Target: antirestriction protein

Target sequence: MNETTETHGIVATLVPEDRRLEILPRYFGKHMIRAEVAVYTAMSSLCATYHGGFWDYVELSNDAFYMAPRLDGPLPITCDGNGYDGEMSCDAAGIVATLFALNAMAWTTEDAKFTELYHRLLAFVPSHPEAREIFTAID

Starting binder: DEELTEAAKKVLEEEYGLKPEPVVVYDEEQDEFAKLLFENFKETKDKLVLALLVYVRVKQGFPLPEEVKLAAKKYLN

Modelled complex:
């Protein structure tokens, strides 16, 4: 039995494998590899047990996206600057890592696109089941 | 190719902190990925892009195009 419950209107859709090559240049442009690396760097800083792996791309209906690691179980996340120390799903941790990366890219490139992507992803966070954890980690 | 792969891995791990490598498995379109990265490298001259291209292509079992080998020898060593 399906119900129809209004959400906030931002729909997250897993990017299928045959579209992955278009996603990074579409959103990150010429900085796509540095932006991807910034996400991985953020995850390494947030999660002492992170040692790589495959990442999903999730596209948002408000013209943004985030990356999320495909790993087992909740991840231990520590954000020293914000005092967060807890566990998150891989999906939530990916959102946090992507937000940190977008902020870093906005600063280093001075390209307004990264600031725009940051705010579009942030607009999605209130609807996430782990919104509280995400907001605390990025504070 | 092994020497270039190790040079690329060293750049990824030591200079840019990337570990362990993502595994990207694309069907017949591996040449499209290689073209995307090499065109990006030619535009940006970012050796991180070249290192990623070399490492991923070899780890997926594909030969390096000659122009990529030449660039890798020049910029990754």
């Amino acid at each position: 039995m399906n119900e129809t419950t209004e959400t906030h209107g931002i729909v997250a859709t897993l990017v299928p494998e045959d579209r992955r090559l278009e996603i990074l240049p579409r959103y990150f442009g010429k900085h796509m590899i540095r932006a991807e690396v910034a996400v991985y760097t953020a995850m390494s800083s947030l999660c002492a047990t992170y040692h790589g792996g495959f990442w999903d791309y999730v596209e948002l209906s408000n013209d943004a996206f985030y990356m999320a690691p495909r790993l087992d179980g909740p991840l231990p996340i520590t954000c020293d600057g914000n005092g967060y120390d807890g566990e998150m799903s891989c999906d939530a941790a990916g959102i946090v890592a992507t937000l940190f990366a977008l902020n870093a890219m906005a600063w280093t490139t001075e390209d307004a696109k990264f600031t725009e992507l940051y705010h579009r992803l942030l607009a999605f966070v209130p609807s996430h089941p782990e919104a509280r954890e995400i907001f605390t980690a990025i504070d | 190719d092994e020497e270039l792969t190790e040079a690329a891995k060293k750049v990824l791990e030591e200079e840019y902190g990337l570990k362990p490598e993502p595994v990207v498995v694309y069907d017949e379109e591996q040449d499209e990925f290689a073209k995307l990265l090499f065109e990006n490298f030619k535009e940006t001259k970012d050796k991180l892009v070249l290192a990623l291209l070399v490492y991923v292509r070899v780890k997926q079992g594909f030969p390096l195009p000659e122009e990529v080998k030449l660039a890798a020898k020049k910029y990754l060593n």

All structures and binding effects described here are computed predictions, and none has been measured.

## Candidate 1: V23->F

V23, in a binder loop, makes no steady contact with the target. Carrying V23->F, the binder is predicted to attach about as firmly as before, so the starting design remains the current lead. F23 lies against target E36 and Y40, and the pose shifts, which may offset whatever the ring gains.

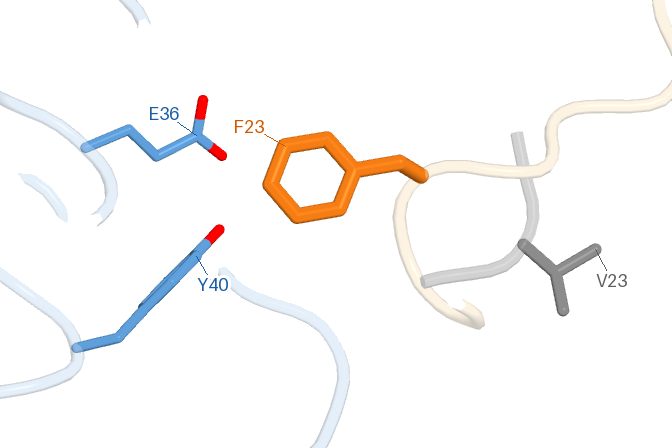
V23->F near target E36 and Y40, with the old binder overlaid on the new pose (old side chain gray, new one orange, target residues blue). These views use one predicted model apiece and draw its polar contacts as dashes; the discussion ignores those that don't recur across predictions.

## Candidate 2: P22->I

The neighboring loop residue, P22, rests on target Y40. The P22->I mutation greatly boosts predicted affinity, and this candidate becomes the current lead. I22 keeps target Y40 and also reaches Y50. The branched hydrocarbon probably covers these aromatic rings better, and removing proline may free the backbone to settle against them.

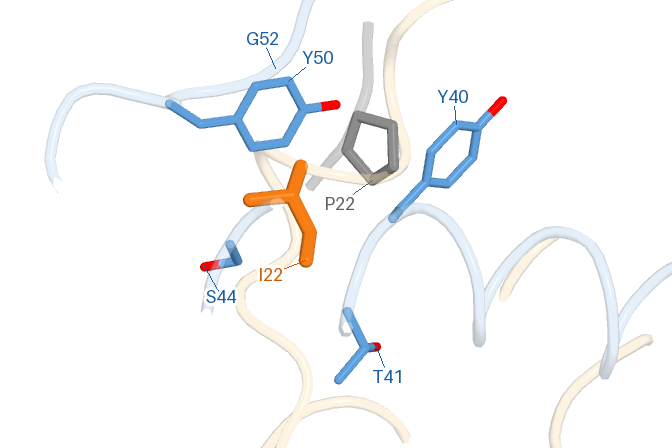
P22->I among target Y40, T41, S44, Y50 and G52, with the old binder overlaid on the new pose.

## Candidate 3: L37->V

L37, in binder helix 2, touches target I33. If L37->V were made, binding would probably improve, so the mutation is carried forward. V37 still meets target I33. Elsewhere, the backbone of binder I22 gains a hydrogen bond to target Y50, while binder E28 and L36 reach target E17 and P25, respectively. The shorter side chain may let the helix sit closer.

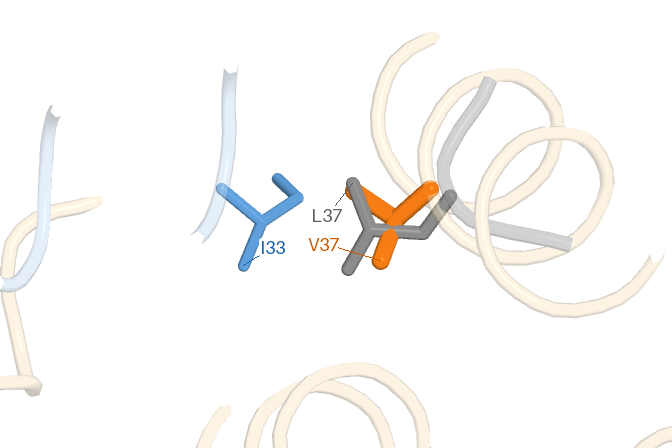
L37->V beside target I33.

## Candidate 4: L18->A

Binder loop residue L18 leans on target V37. With L18->A, the binder is expected to hold less firmly, and the current lead stands. A18 only grazes target V37, suggesting that a methyl group is too short to cover this hydrophobic spot. Binder D27 also comes near target E17, a potentially repulsive pairing.

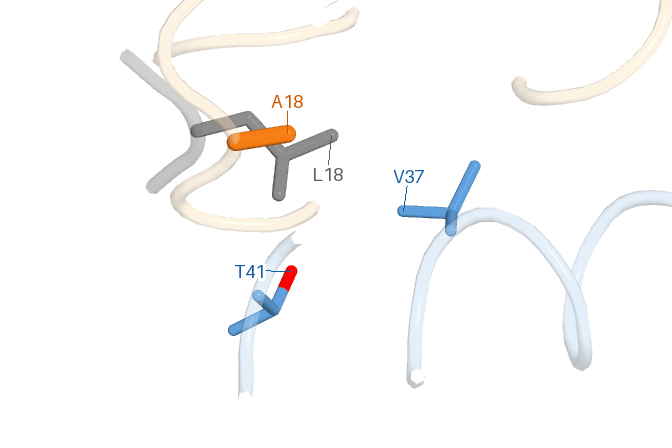
L18->A near target V37 and T41.

## Candidate 5: V37->F

V37 of binder helix 2 sits against target I33. The V37->F mutation compromises modelled affinity and is dropped. F37 still touches target I33, but binder E28 and E29 lose their packing against target E17 and L21. The bulky ring probably props the helix away, consistent with valine also outperforming leucine here.

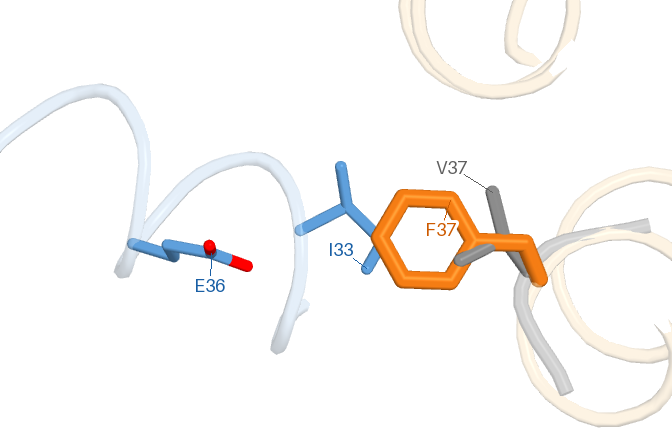
V37->F beside target I33 and E36.

## Candidate 6: L18->N

In the current lead, loop residue L18 covers target V37. If L18->N were made, binding would probably suffer severely, so leucine stays. N18 finds no steady partner. Binder Y16 moves from target R34 to V37, binder E15 forms a salt bridge with target R34, and the hydrogen bond from binder I22 to target Y50 disappears. A polar amide seems poorly suited to this nonpolar patch.

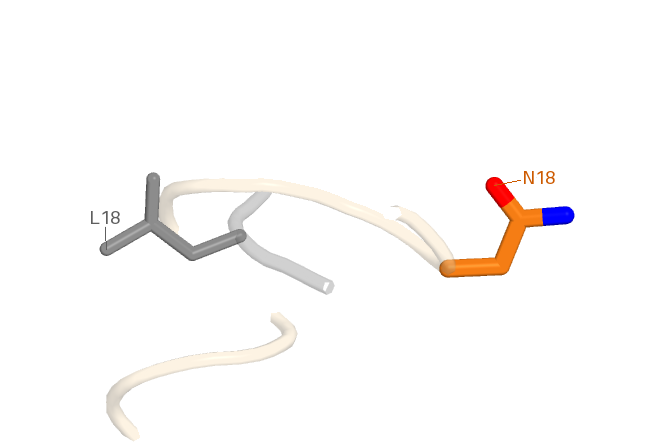
L18->N, with the old binder overlaid on the new pose and no target residue close enough to draw.

## Candidate 7: D46->Y

D46, in the loop between binder helices 2 and 3, forms a salt bridge with target R34. Carrying D46->Y, the binder is predicted to attach far less firmly, and the mutation is discarded. No reliable bound arrangement emerges. Tyrosine removes the negative charge facing the arginine and adds bulk, and either change could be responsible.

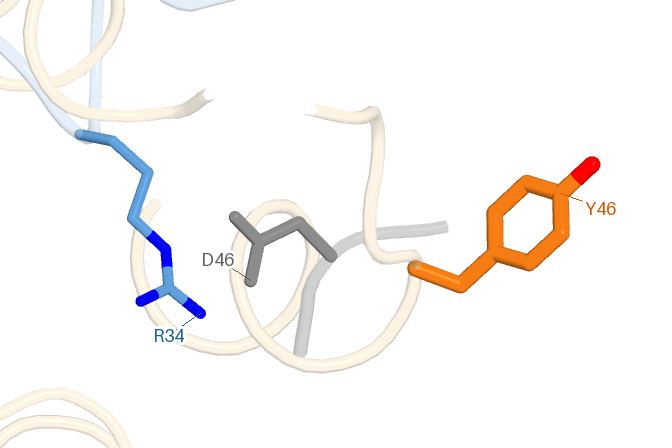
D46->Y near target R34, with the variant overlaid on the earlier pose.

## Candidate 8: V49->F

V49, in binder helix 3, contacts target I33. The V49->F mutation sharply reduces computed affinity, leaving the current lead unchanged. The variant cannot be placed on the target with confidence, so its contacts are unknown. The space beside target I33 may be too tight for a ring.

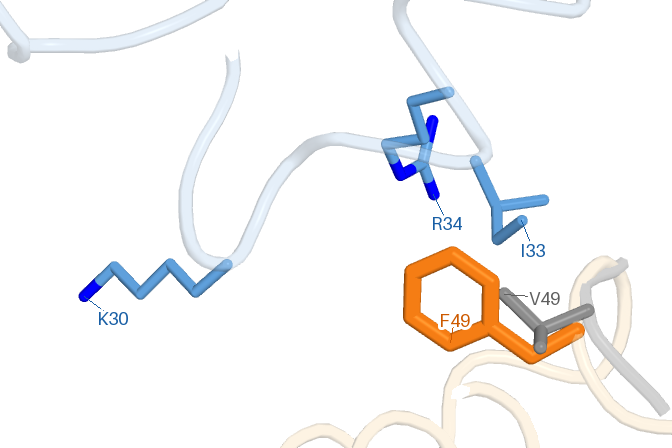
V49->F near target K30, I33 and R34.

## Candidate 9: E21->A

Binder loop residue E21 only brushes target H51 and G52. If E21->A were made, binding would probably be much weaker, so glutamate is retained. A21 remains in marginal contact with target G52. These contacts do not explain so large a loss.

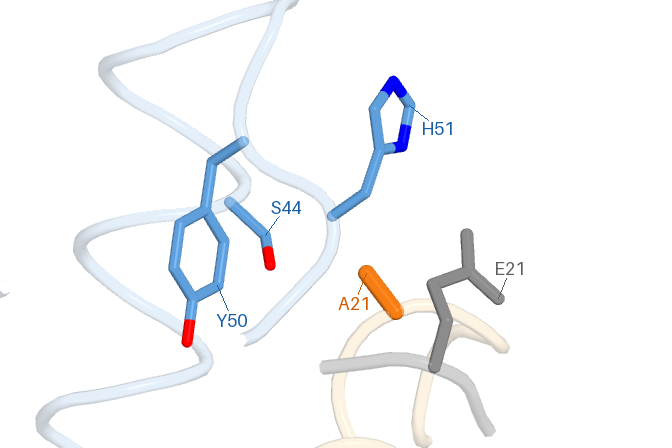
E21->A near target S44, Y50 and H51.

## Candidate 10: F33->W

F33, in binder helix 2, lies against target L21. Carrying F33->W, the binder is expected to attach more firmly, and it becomes the current lead. W33 keeps the same partner. Binder I22 gains contact with target H51 and G52, and binder V24 with target G53, although the hydrogen bond to target Y50 and the packing of binder E28 against target E17 are lost. The broader ring may cover the leucine better while helping to reseat the loop.

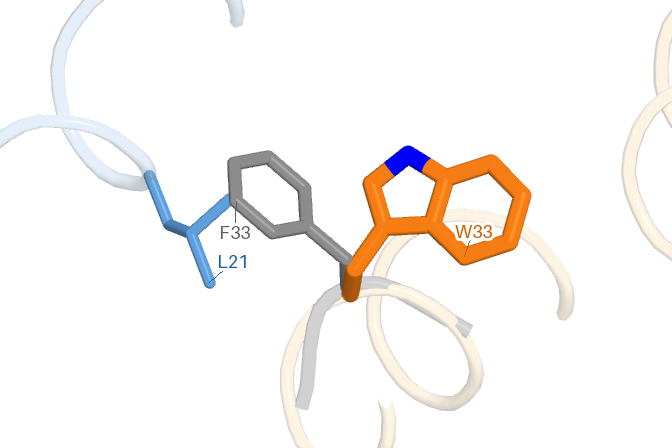
F33->W beside target L21.

## Candidate 11: I22->H, V24->I, D46->Q

All three positions lie in binder loops: I22 touches target H51 and G52, V24 touches target G53 and F54, and D46 pairs with target R34. Together, the mutations severely compromise predicted affinity, and none is kept. The binding geometry is too uncertain to read. Losing the salt bridge or making position 22 more polar could contribute, but the effects cannot be separated.

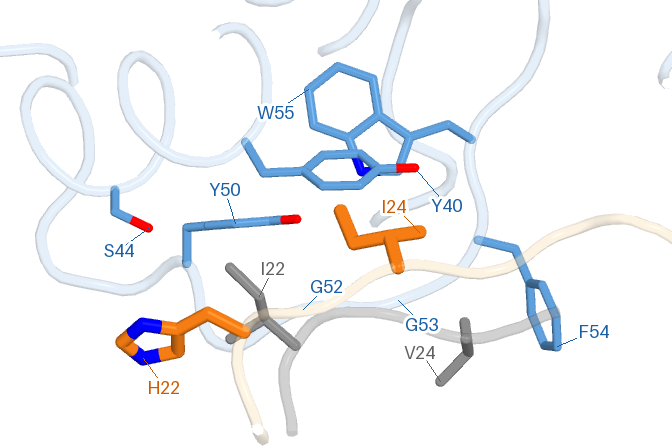
I22->H and V24->I near target Y40, Y50, G52, G53 and F54, with the variant overlaid on the earlier pose.

## Candidate 12: E28->D, L36->Y, L48->A

In binder helix 2, E28 sits near the like-charged target E17, and L36 contacts target P25 and M32. L48, in helix 3, lies against target R34 and V37. If these mutations were made, binding would probably weaken greatly, so the current lead stands. D28 has no steady contact, Y36 meets target L21 and M32, and A48 scarcely reaches target R34. Lost hydrophobic cover at position 48 is one plausible cause, though it is not isolated.

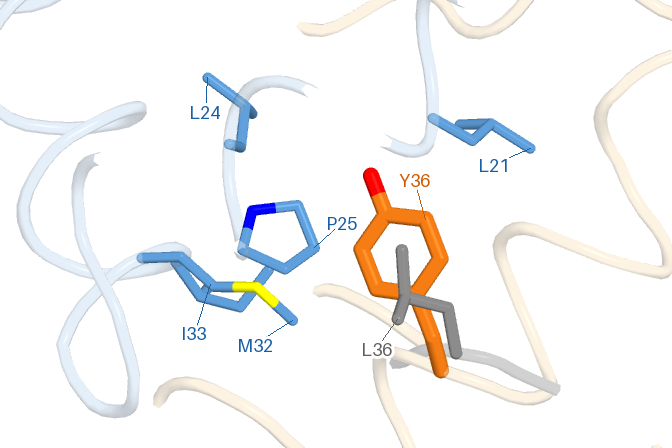
L36->Y among target L21, L24, P25, M32 and I33.

## Candidate 13: L18->F, E32->K, E43->R

Binder loop residue L18 touches target V37, while in helix 2, E32 rests on target L21 and E43 skims target K30. Carrying all three mutations, the binder is predicted to attach more firmly and becomes the current lead. F18 spans target V37 and Y40, K32 stays on target L21, and R43 settles against target K30. The added aromatic contact may help, as may the charge changes, but no single mutation can take the credit.

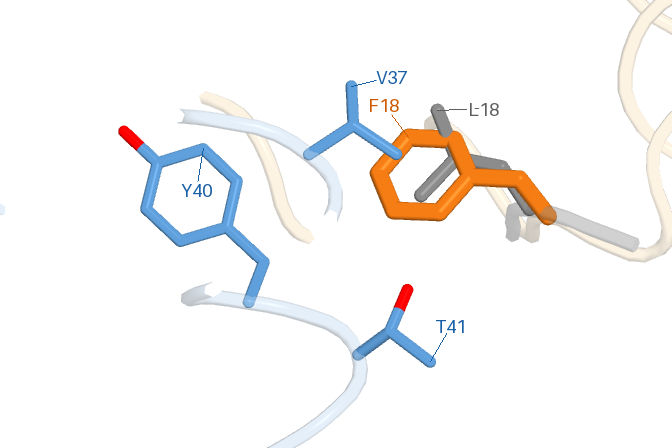
L18->F near target V37, Y40 and T41.

## Candidate 14: V49->L

V49 meets target I33 from binder helix 3. The V49->L mutation greatly lowers modelled affinity and is rejected. The prediction yields no trustworthy pose. Since leucine and phenylalanine are both hydrophobic and both fare badly, this site probably needs the small size or branching of valine.

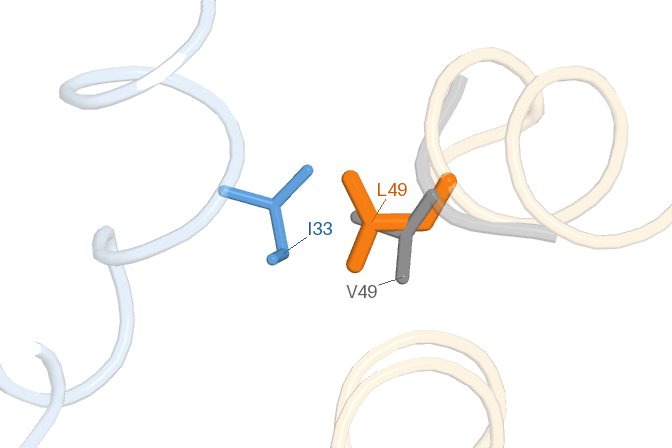
V49->L beside target I33.

## Candidate 15: V37->E

Binder V37 contacts target I33 from helix 2. If V37->E were made, binding would probably be severely compromised, so valine stays. The variant has no dependable placement on the target. Burying a carboxylate against isoleucine would strip away its water without supplying a partner charge, a likely reason for the loss.

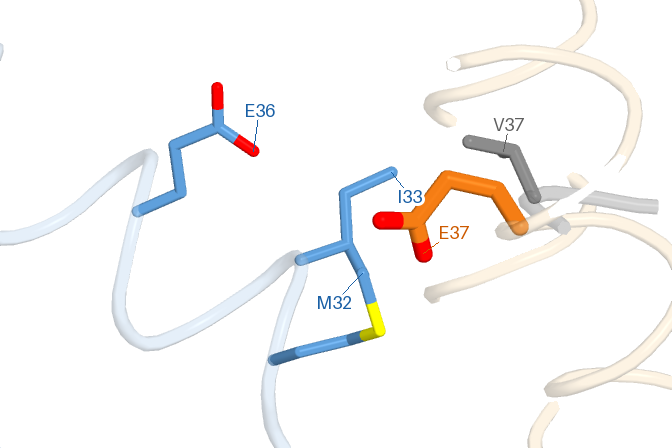
V37->E near target M32, I33 and E36.

## Candidate 16: F18->E

Binder loop residue F18 covers target V37 and Y40. With F18->E, the binder is expected to hold far less firmly, and phenylalanine is retained. E18 makes no steady contact. Binder I22 loses target H51 and its backbone hydrogen bond with target G53, and binder E29 loses its salt bridge to target R20. New contacts from binder E15, Y16 and L52 to target R34, V37 and I33, respectively, do not compensate. As with asparagine, a polar group appears unable to replace the hydrophobic cover.

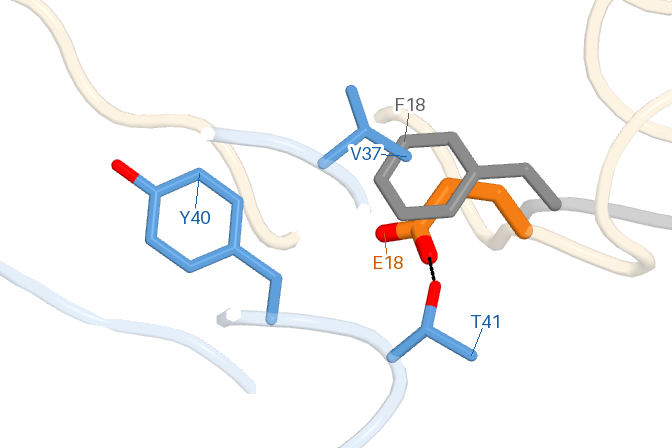
F18->E near target V37, Y40 and T41.

## Candidate 17: L52->F

L52, in binder helix 3, makes only glancing contact with target I33 and V37. The L52->F mutation compromises predicted affinity and is not kept. F52 presses against target I33, E36, V37 and Y40, and binder I22 and D46 gain packing against target Y50 and R34, respectively. However, binder I22 loses target G52 and the hydrogen bond with target G53, and binder V24 leaves target F54. The ring may win its local contacts by displacing the loop.

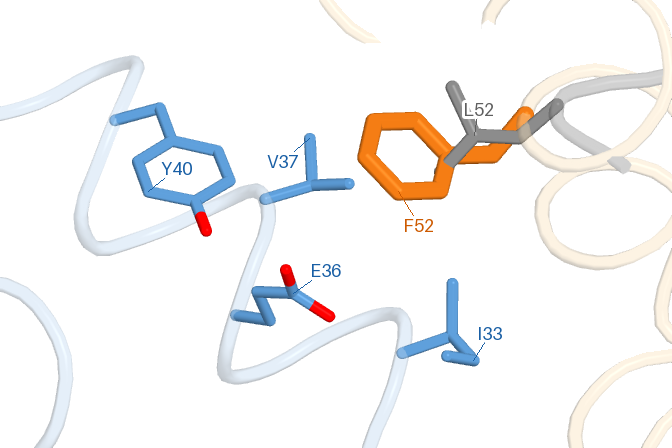
L52->F among target I33, E36, V37 and Y40.

## Candidate 18: I22->T, L36->Y, L48->R

Binder loop residue I22 touches target Y40, H51 and G52 and shares a backbone hydrogen bond with target G53. L36, in helix 2, contacts target P25 and M32, and L48, in helix 3, contacts target R34. If these mutations were made, binding would probably be far weaker, so none is adopted. No convincing complex is predicted. Threonine offers less nonpolar surface, tyrosine adds bulk and arginine could repel target R34, but the share of each is unknown.

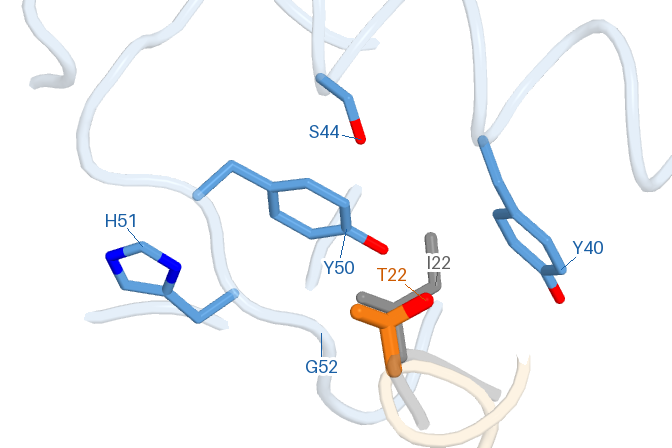
I22->T near target Y40, S44, Y50, H51 and G52, with the variant overlaid on the earlier pose.

## Final design

The best design is candidate 13, which carries L18->F, P22->I, E32->K, F33->W, L37->V and E43->R and is predicted to bind far better than the start.

Final binder: DEELTEAAKKVLEEEYGFKPEIVVVYDEEQDKWAKLVFENFKRTKDKLVLALLVYVRVKQGFPLPEEVKLAAKKYLN

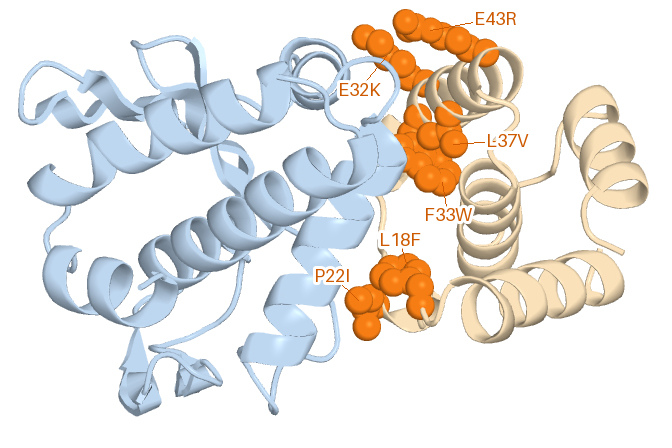
The final complex, with the target pale blue, the binder pale orange and side chains that differ from the start as orange spheres.

The predictions favor hydrophobic side chains sized to each part of this target. In the binder loop, position 18 prefers a large nonpolar residue, leucine or phenylalanine, over target V37. Isoleucine suits position 22, where it meets target Y40, H51 and G52 while its backbone bonds to target G53. In helix 2, tryptophan at position 33 is favored over phenylalanine against target L21. Around target I33, compact valines do best at binder positions 37 and 49.

Polar contacts border these patches. Aspartate is favored at binder position 46, opposite target R34, and binder E21 is worth keeping, although its role is unexplained. The final model also pairs binder E29 with target R20, binder Y26 with target R70, and binder N40 with the backbone of target K30, though no candidate mutates these positions.

The predictions argue against small or polar residues at binder position 18, a negative charge at 37, anything larger than valine at 37 or 49, and phenylalanine at 52. Added bulk appears useful only where the loop and helix 2 can both stay seated on the target.